Scientist: The target is a bacterial DUF4188 domain-containing protein: MDIKANRTTANYPDDFVVLFIGLRVNKWWRFREWWPVLTSAFSMTKEALALPNTPLLNSNTVWSQSDRRLLFFVQHWRSFDELMAWANDSDLQHKPARKAFFKRTAYNGNVGVWHEAYKVQAGQFEAIYANMPRMSLASVGIQRDLRGSSRGHDRMGDPAAH

The starting minibinder is: VELPALSDAAFKRFARKFFAIVRRADGDDDDDDDADALIDRLLRSDPFFRFIFYAQVIRAASDDGDDLADLLDALD

Co-folded model of the target and the binder:
């Protein structure tokens, strides 16, 4: 809850991945179909955050205001290879949850799932925070004071940021 | 503004109205005893999941004015 009063930027020294992953409750009265998907999404995120030296750097839950049926997570992962290893690990919850989804709901359209993963090369981002707590990329990197009136183009691609 | 926390009594009223809507939409195939068991499980679950259930239902029901009104009335 600590608010940084000055403008700041984020400094993360390595490549990383931004993941959007979520579900849509297409038929909200079909409780037995969407509730397991929703609870599994939260449980597997909690599991990933608790792993030793976890590759899941952070996760933030978002309900879309323009589509009130849509719930998703915005996540930063250390690498795409580790994200894929997590997704395919038979001893973790995601792989069996994927199987259960296809067995239960995939063909009736009552619950939607989606994800988009974006690989970000070190320095290939820009960020600004004004009167914000540490959040999002700033929660996993070094938050720096923003000197002067730097612009987004000036922040993008700075190798010294990593 | 976050949704207010519900007392156990308010949550039960909300969940009962929700499962009545579910039964109506699915016809008479669902047993009322099944709904009570689900409500009891939700009440004993992590308070986070109780909140997520209630928030997701309210948000998803926003397109259905009569059903939304019934669910909101349970919160009083």
């Amino acid at each position: 809850m600590d608010i940084k009063a000055n403008r700041t930027t984020a400094n993360y020294p390595d490549d990383f991945v931004v993941l959007f992953i979520g579900l849509r409750v297409n038929k909200w009265w079909r409780f037995r179909e969407w509730w397991p998907v929703l609870t599994s999404a939260f449980s597997m995120t909690k599991e990933a955050l608790a792993l030793p030296n976890t590759p899941l750097l952070n996760s933030n839950t978002v309900w879309s205001q323009s589509d009130r049926r849509l719930l998703f997570f915005v996540q930063h992962w250390r690498s795409f290879d580790e994200l894929m290893a997590w997704a395919n690990d038979s001893d973790l919850q995601h792989k069996p949850a994927r199987k259960a989804f296809f067995k239960r709901t995939a063909y009736n359209g009552n619950v939607g799932v989606w994800h988009e993963a974006y690989k970000v090369q070190a320095g290939q981002f820009e960020a600004i925070y004004a009167n914000m707590p540490r959040m999002s990329l700033a929660s996993v990197g070094i938050q720096r004071d923003l000197r002067g009136s730097s612009r987004g183009h000036d922040r993008m691609g700075d190798p010294a940021a990593h | 503004v976050e949704l207010p926390a519900l007392s156990d009594a308010a949550f039960k009223r909300f969940a009962r109205k929700f499962f009545a809507i579910v039964r109506r939409a699915d016809g008479d195939d669902d047993d009322d005893d099944d709904a009570d068991a689900l409500i009891d499980r939700l009440l004993r679950s992590d308070p986070f999941f109780r909140f997520i259930f209630y928030a997701q239902v309210i948000r998803a029901a926003s397109d259905d004015g009569d059903d939304l009104a019934d669910l909101l009335d349970a919160l009083d």

Colleague: Every structure and binding effect here is a computer prediction, not a measurement.

Scientist: Does the binder's Q56A/R59S mutant bind more tightly or more loosely than the starting design?

Colleague: More loosely, by prediction. Binder Gln56 lies against target Val25, Trp34 and Leu38 and hydrogen-bonds to Trp63, whereas alanine only touches the tryptophans. Binder Ser59 gives up the arginine's hydrogen bonds to target Gln65 and the Ser64 backbone. Either loss could matter, and the starting design remains the incumbent.

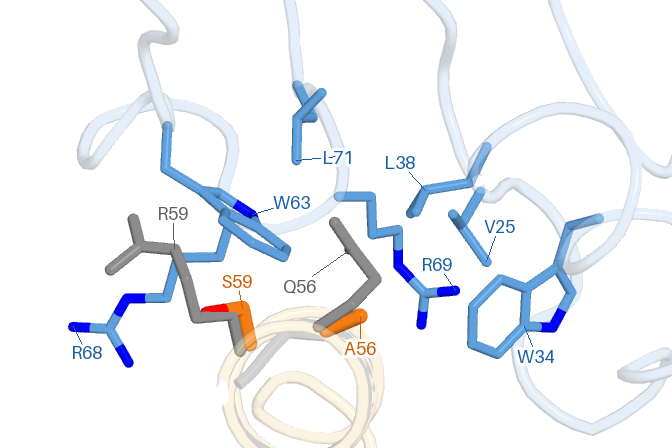
Q56A/R59S near target Trp34, Trp63 and Arg68, with old side chains gray, new ones orange and target residues blue. Dashes in these pictures mark polar contacts in a single prediction; some don't hold up in repeat predictions, and the text doesn't count them.

Scientist: Does F18L/F53G cost us anything in binding?

Colleague: Yes, a great deal of predicted binding, and no reliable complex emerges. Binder Phe18 rests on target Trp28 and Phe31, and binder Phe53 on target Phe31 and Trp35. Removing both rings probably strips that aromatic patch of its partners, and glycine may also loosen the binder's third helix.

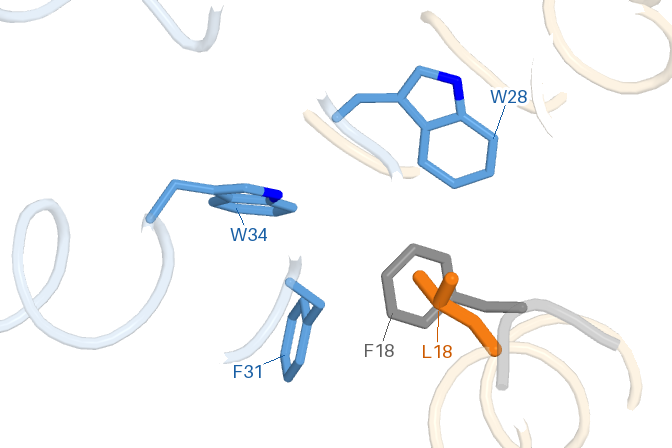
F18L beside target Trp28, Phe31 and Trp34.

Scientist: Does Q56A/A60F make it bind better?

Colleague: Yes, predicted binding goes up, making this the incumbent. Binder Ala60 touches only target Trp28, but phenylalanine reaches target Val25, Trp34, Trp63, Arg68 and Arg69, with a backbone hydrogen bond to Arg69. Binder Ala56 again loses the glutamine's hydrogen bond, yet may make room for the ring one helical turn away. The gain belongs to the pair.

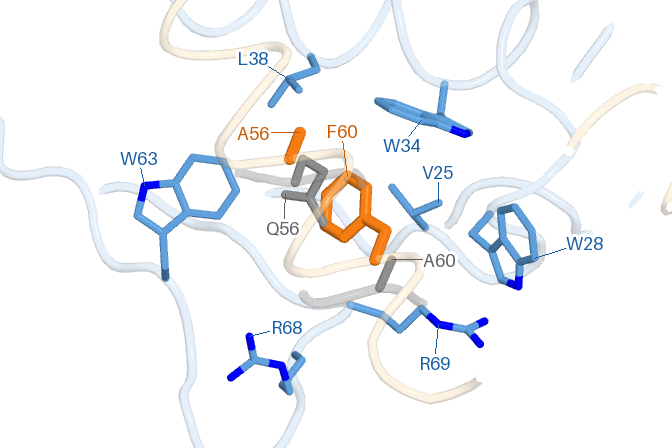
Q56A/A60F among target Val25, Trp34, Trp63, Arg68 and Arg69.

Scientist: So if I add D31S to that, does binding go down?

Colleague: No, it is expected to hold steady. Binder Asp31, in a loop, only grazes target Arg32, and serine makes no lasting contact, so there seems little to lose. The incumbent stays.

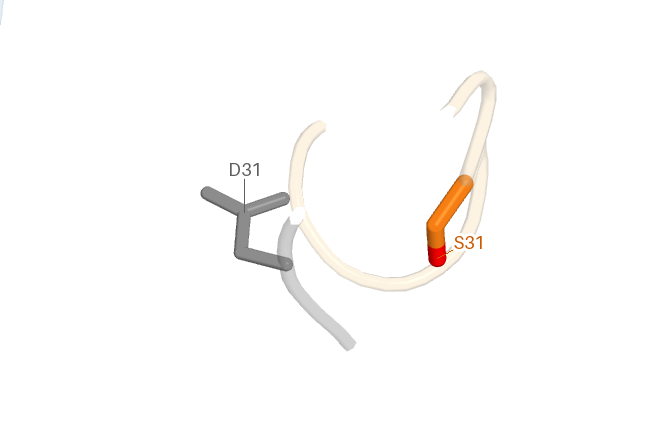
D31S, with the old binder overlaid on the new pose and no target residue near enough to draw.

Scientist: Is binding worse or better with L38N?

Colleague: Neither; the prediction is unchanged. In the incumbent, Leu38 of the binder's second helix just brushes target Arg32, and asparagine just brushes target Phe31. Such a peripheral position apparently tolerates a polar side chain, though the mutation isn't kept.

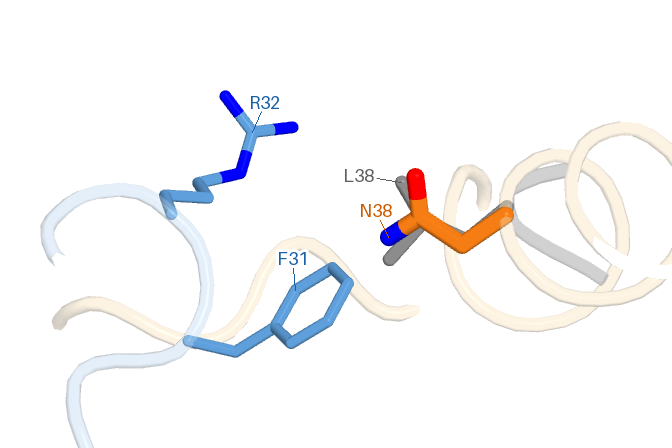
L38N near target Phe31 and Arg32.

Scientist: Consider D26I/A56Y. Does it raise, lower or preserve binding?

Colleague: It lowers predicted binding sharply. Binder Ile26 still touches target Trp29 but cannot make the aspartate's salt bridge to target Arg30. Binder Tyr56 reaches target Leu38 and Leu71 and hydrogen-bonds to Trp63, while binder Phe60 loses that same tryptophan. Crowding, the missing salt bridge or both may outweigh the new contacts.

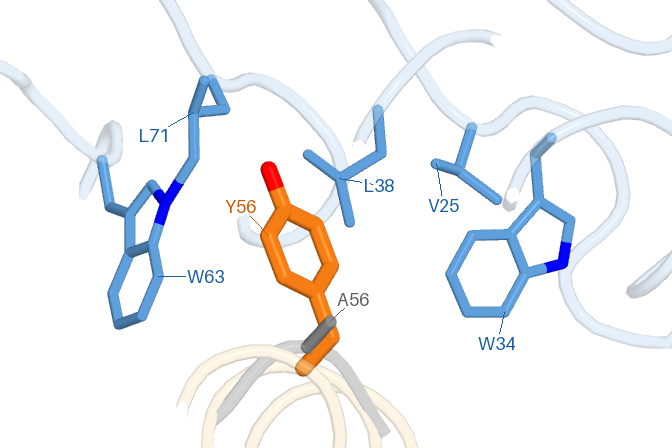
A56Y among target Trp34, Leu38, Trp63 and Leu71.

Scientist: Does the A56I mutant bind more tightly or more loosely than the incumbent?

Colleague: Neither; it is predicted to bind about as well. Isoleucine meets target Trp34 and Trp63 just as alanine does. Binder Phe60 trades target Trp63 for Trp28, and binder Asp63 loses its salt bridge to target Arg69. The extra bulk seems to be accommodated without profit, so alanine stays.

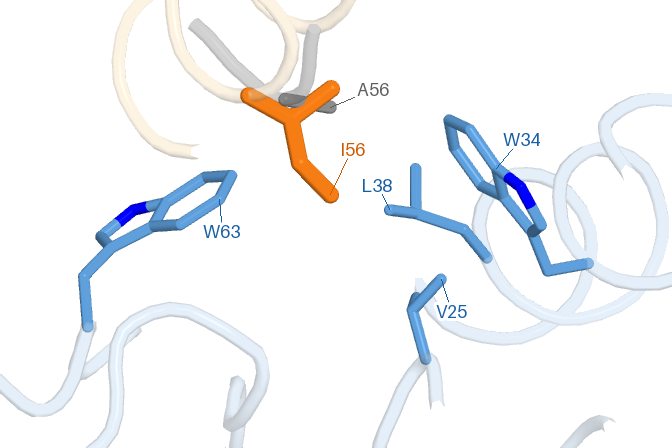
A56I beside target Val25, Trp34, Leu38 and Trp63.

Scientist: Does A56E/R59E/F60Y cost us anything?

Colleague: Yes, predicted binding falls steeply, and the binder can't be placed with confidence. In the incumbent, all these positions touch target Trp63, and binder Ala56 and Phe60 also meet target Trp34. Burying a glutamate among those rings is plausibly costly, but the individual effects can't be separated.

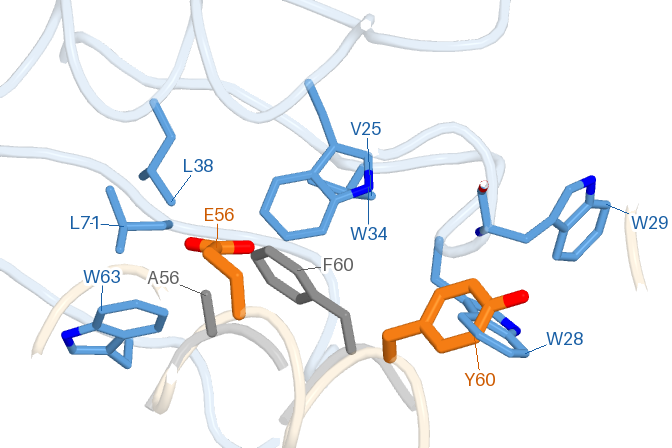
A56E and F60Y, overlaid on the earlier design's pose, near target Val25, Trp28, Trp34 and Trp63.

Scientist: Quick question: does V57Q improve binding?

Colleague: No, it is predicted to bind far worse, with no trustworthy pose. Binder Val57 hardly touches target Trp34, so its contacts don't explain this. Perhaps valine supports the binder's own hydrophobic core, where glutamine would fit poorly.

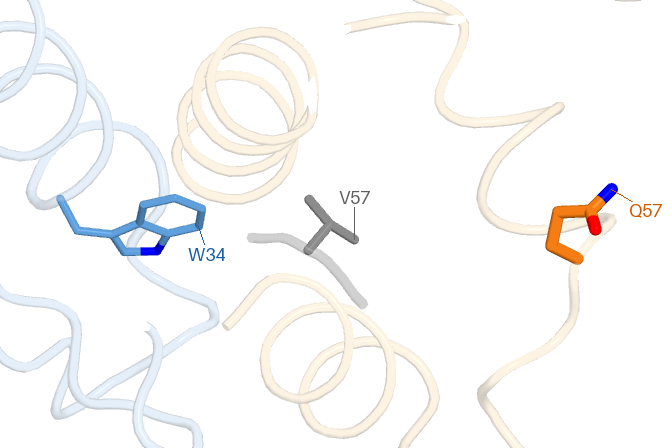
V57Q, overlaid on the earlier design's pose, beside target Trp34.

Scientist: If I introduce R59Y, does binding go down?

Colleague: Yes, it drops in the prediction. Binder Arg59 lies against target Trp63, close to the like charge of target Arg68. Tyrosine removes that apparent repulsion and touches both residues, so the contacts offer no clear reason for the drop.

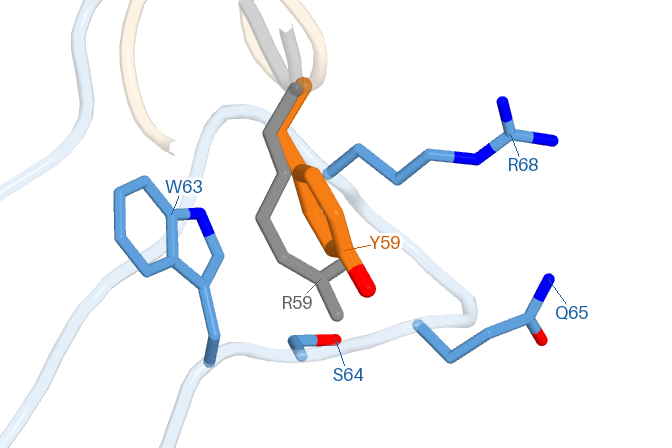
R59Y near target Trp63, Ser64, Gln65 and Arg68.

Scientist: Is binding worse or better with F48Y?

Colleague: Neither, as modelled. Either ring at this spot in the binder's third helix rests on target Phe42, although neighbouring binder Phe49 loses touch with it in the mutant. The hydroxyl finds no target partner, and the incumbent stands.

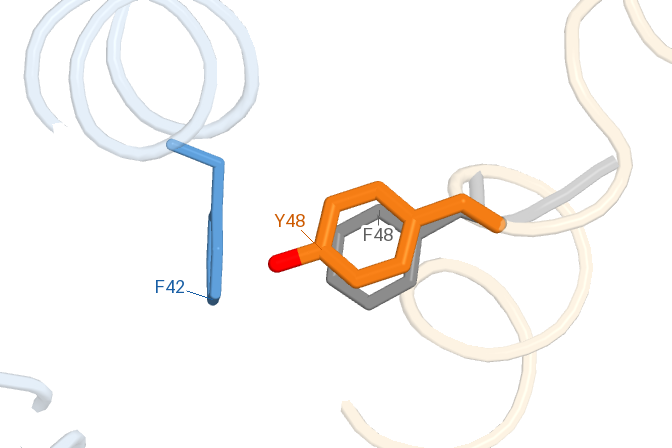
F48Y beside target Phe42.

Scientist: Consider R59W. Does it raise, lower or preserve binding?

Colleague: It lowers predicted binding. Tryptophan spreads across target Trp63, Ser64, Gln65 and Arg68 and hydrogen-bonds to the Ser64 backbone, while binder Ala61 loses target Trp28. Broader contact is no guarantee of improvement. Since tyrosine also loses, this polar target loop may prefer a long, flexible, charged partner to a ring.

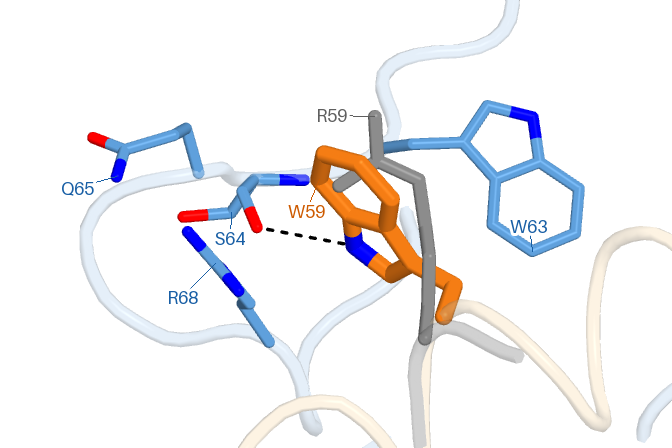
R59W near target Trp63, Ser64, Gln65 and Arg68.

Scientist: Does the F18K/F53P/I58Y mutant bind more tightly or more loosely?

Colleague: Far more loosely, by prediction, and its placement is uncertain. The binder again loses the Phe18 and Phe53 rings that share target Phe31, and proline probably distorts its third helix. Binder Ile58 only skims target Arg68, so the tyrosine's part is unclear.

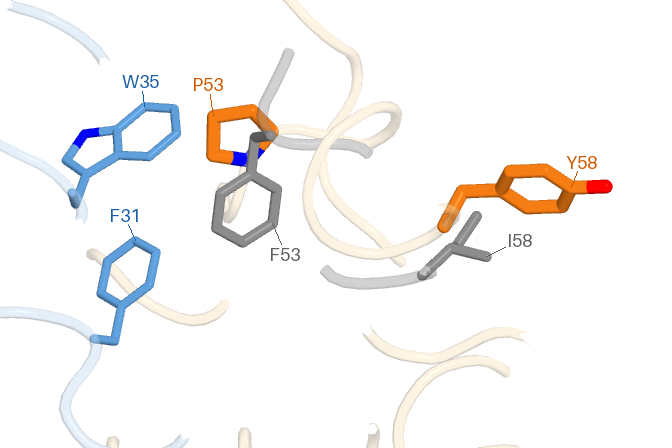
F53P and I58Y, with target Phe31 and Trp35.

Scientist: Does V22A cost us any binding?

Colleague: No, it gains predicted binding and becomes the incumbent. In the binder's first helix, valine and alanine both touch target Trp29, so the contacts alone don't explain the gain. A smaller side chain may let the helix settle more comfortably against that bulky ring.

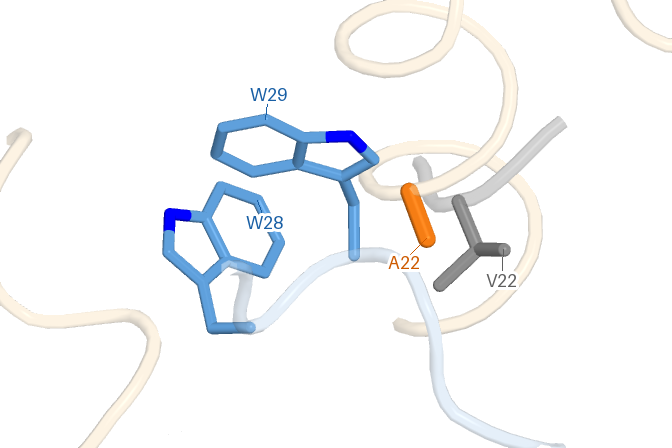
V22A beside target Trp28 and Trp29.

Scientist: Does F18Y make the new incumbent bind better?

Colleague: No, computed binding stays about the same, so it isn't kept. Tyrosine retains the contacts with target Trp28 and Phe31 and adds hydrogen bonds to target Trp34 and the Trp28 backbone. Those bonds may merely repay the cost of taking the hydroxyl out of water.

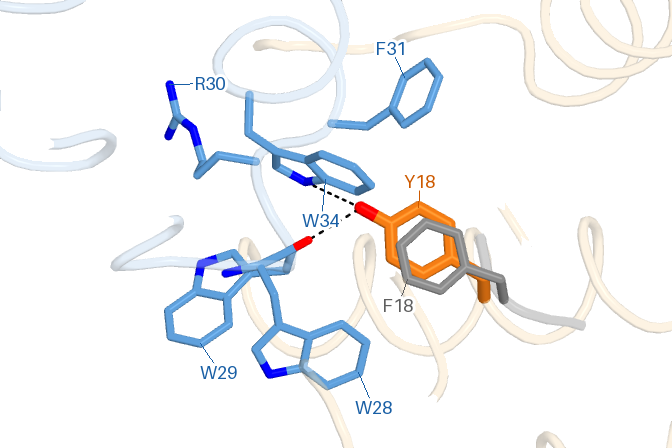
F18Y among target Trp28, Phe31 and Trp34.

Scientist: So if I introduce F18Y/D34E/F60Y, does binding go down?

Colleague: No, it is predicted to hold steady. Binder Tyr18 makes the same hydrogen bonds, and binder Glu34 turns a glancing loop contact with target Arg32 into a salt bridge. Binder Tyr60 keeps the phenylalanine's partners and adds target Trp28. Both aromatic sites appear to accept tyrosine, but the incumbent stays.

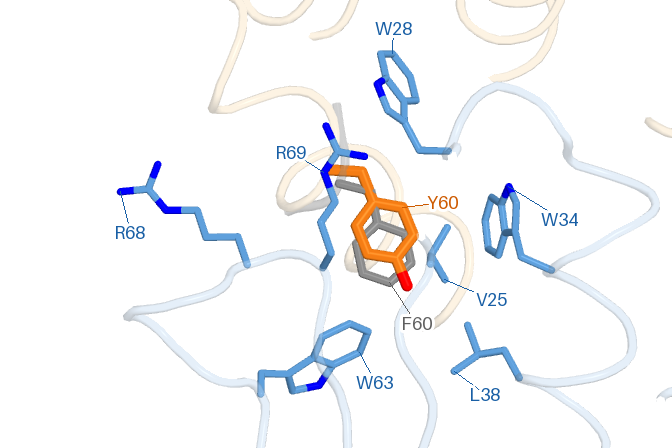
F60Y among target Val25, Trp28, Trp34, Trp63, Arg68 and Arg69.

Scientist: Is binding worse or better with F49K?

Colleague: Worse, as predicted. Phe49, early in the binder's third helix, covers target Trp35, Thr39 and Phe42, while lysine keeps only Trp35. A slender, charged chain is probably a poor substitute for a ring on this largely hydrophobic face of the target helix.

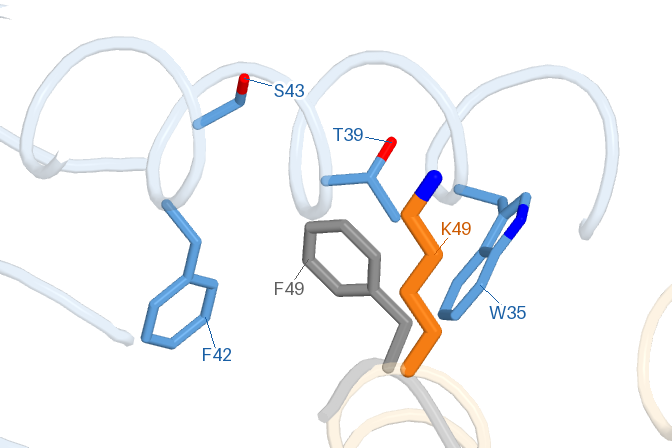
F49K near target Trp35, Thr39, Phe42 and Ser43.

Scientist: Consider D46E/I58L/G65P. Does it raise, lower or preserve binding?

Colleague: It raises predicted binding, and this mutant becomes the incumbent. In a binder loop, Asp46 scarcely reaches target Lys46, whereas the longer glutamate forms a salt bridge. Binder Leu58 gains a backbone hydrogen bond to target Arg68, and binder Arg59 and Phe60 regain hydrogen bonds to target Ser64 and Arg69 respectively. Binder Pro65, like the glycine, has no stable target contact but might stiffen the start of the fourth helix. No single mutation can take the credit.

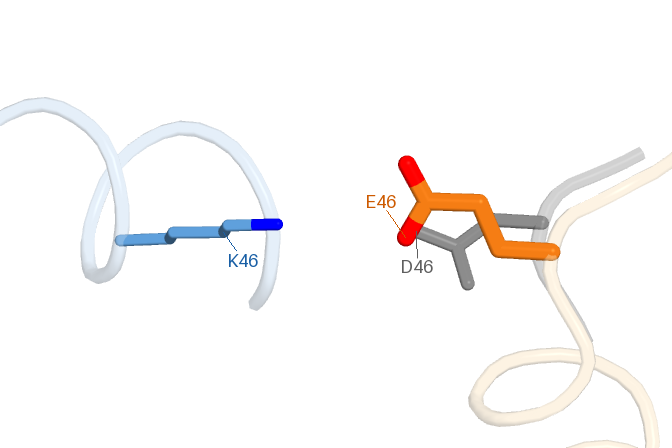
D46E beside target Lys46.

Scientist: Does F19Y/D31W/A56V cost us anything?

Colleague: Yes, much of the predicted binding is lost. Binder Tyr19 loses the phenylalanine's hold on target Phe31. Binder Trp31 touches that ring instead, but forfeits the salt bridge that the incumbent's Asp31 now makes with target Arg32. Binder Val56 exchanges target Trp63 for Leu38, and binder Phe60 loses its backbone bond to target Arg69. Any of these could contribute.

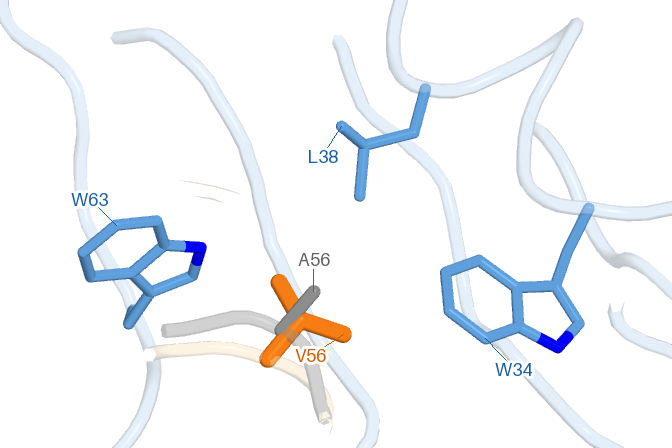
A56V near target Trp34, Leu38 and Trp63.

Scientist: Which design comes out best overall?

Colleague: The one carrying V22A/D46E/Q56A/I58L/A60F/G65P. It is predicted to bind far better than the start, with a confidently modelled interface: VELPALSDAAFKRFARKFFAIARRADGDDDDDDDADALIDRLLRSEPFFRFIFYAAVLRFASDDPDDLADLLDALD

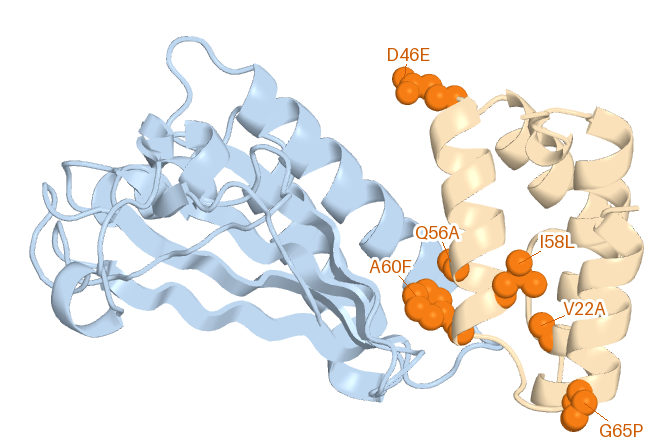
The final complex, with the target pale blue, the binder pale orange and the side chains changed from the start as orange spheres.

Scientist: What does this target want from a binder?

Colleague: The predictions favor hydrophobic cover for its many aromatic residues, mostly from the binder's first and third helices. Binder Phe18, Phe19 and Phe53 gather around target Phe31, while binder Phe48, Phe49 and Ile52 meet target Phe42. Against target Trp34 and Trp63, they favor an aromatic ring at binder position 60 paired with alanine at 56, where isoleucine is also tolerated. Alanine beats valine at binder position 22, and tyrosine is acceptable at 18, 48 and 60.

Around the edge, the favored design pairs binder Asp26, Asp31, Glu46 and Asp63 with target Arg30, Arg32, Lys46 and Arg68 respectively, and keeps binder Arg59 beside the target's Ser64 and Gln65. An extra salt bridge or hydrogen bond doesn't always help, though.

On the binder, the predictions argue against rings at 59, lysine at 49 and glutamine at 57. Less directly, because the evidence comes from combined mutations, they warn against removing the rings at 18 and 53, putting glycine or proline inside the third helix, or placing tyrosine or glutamate at 56.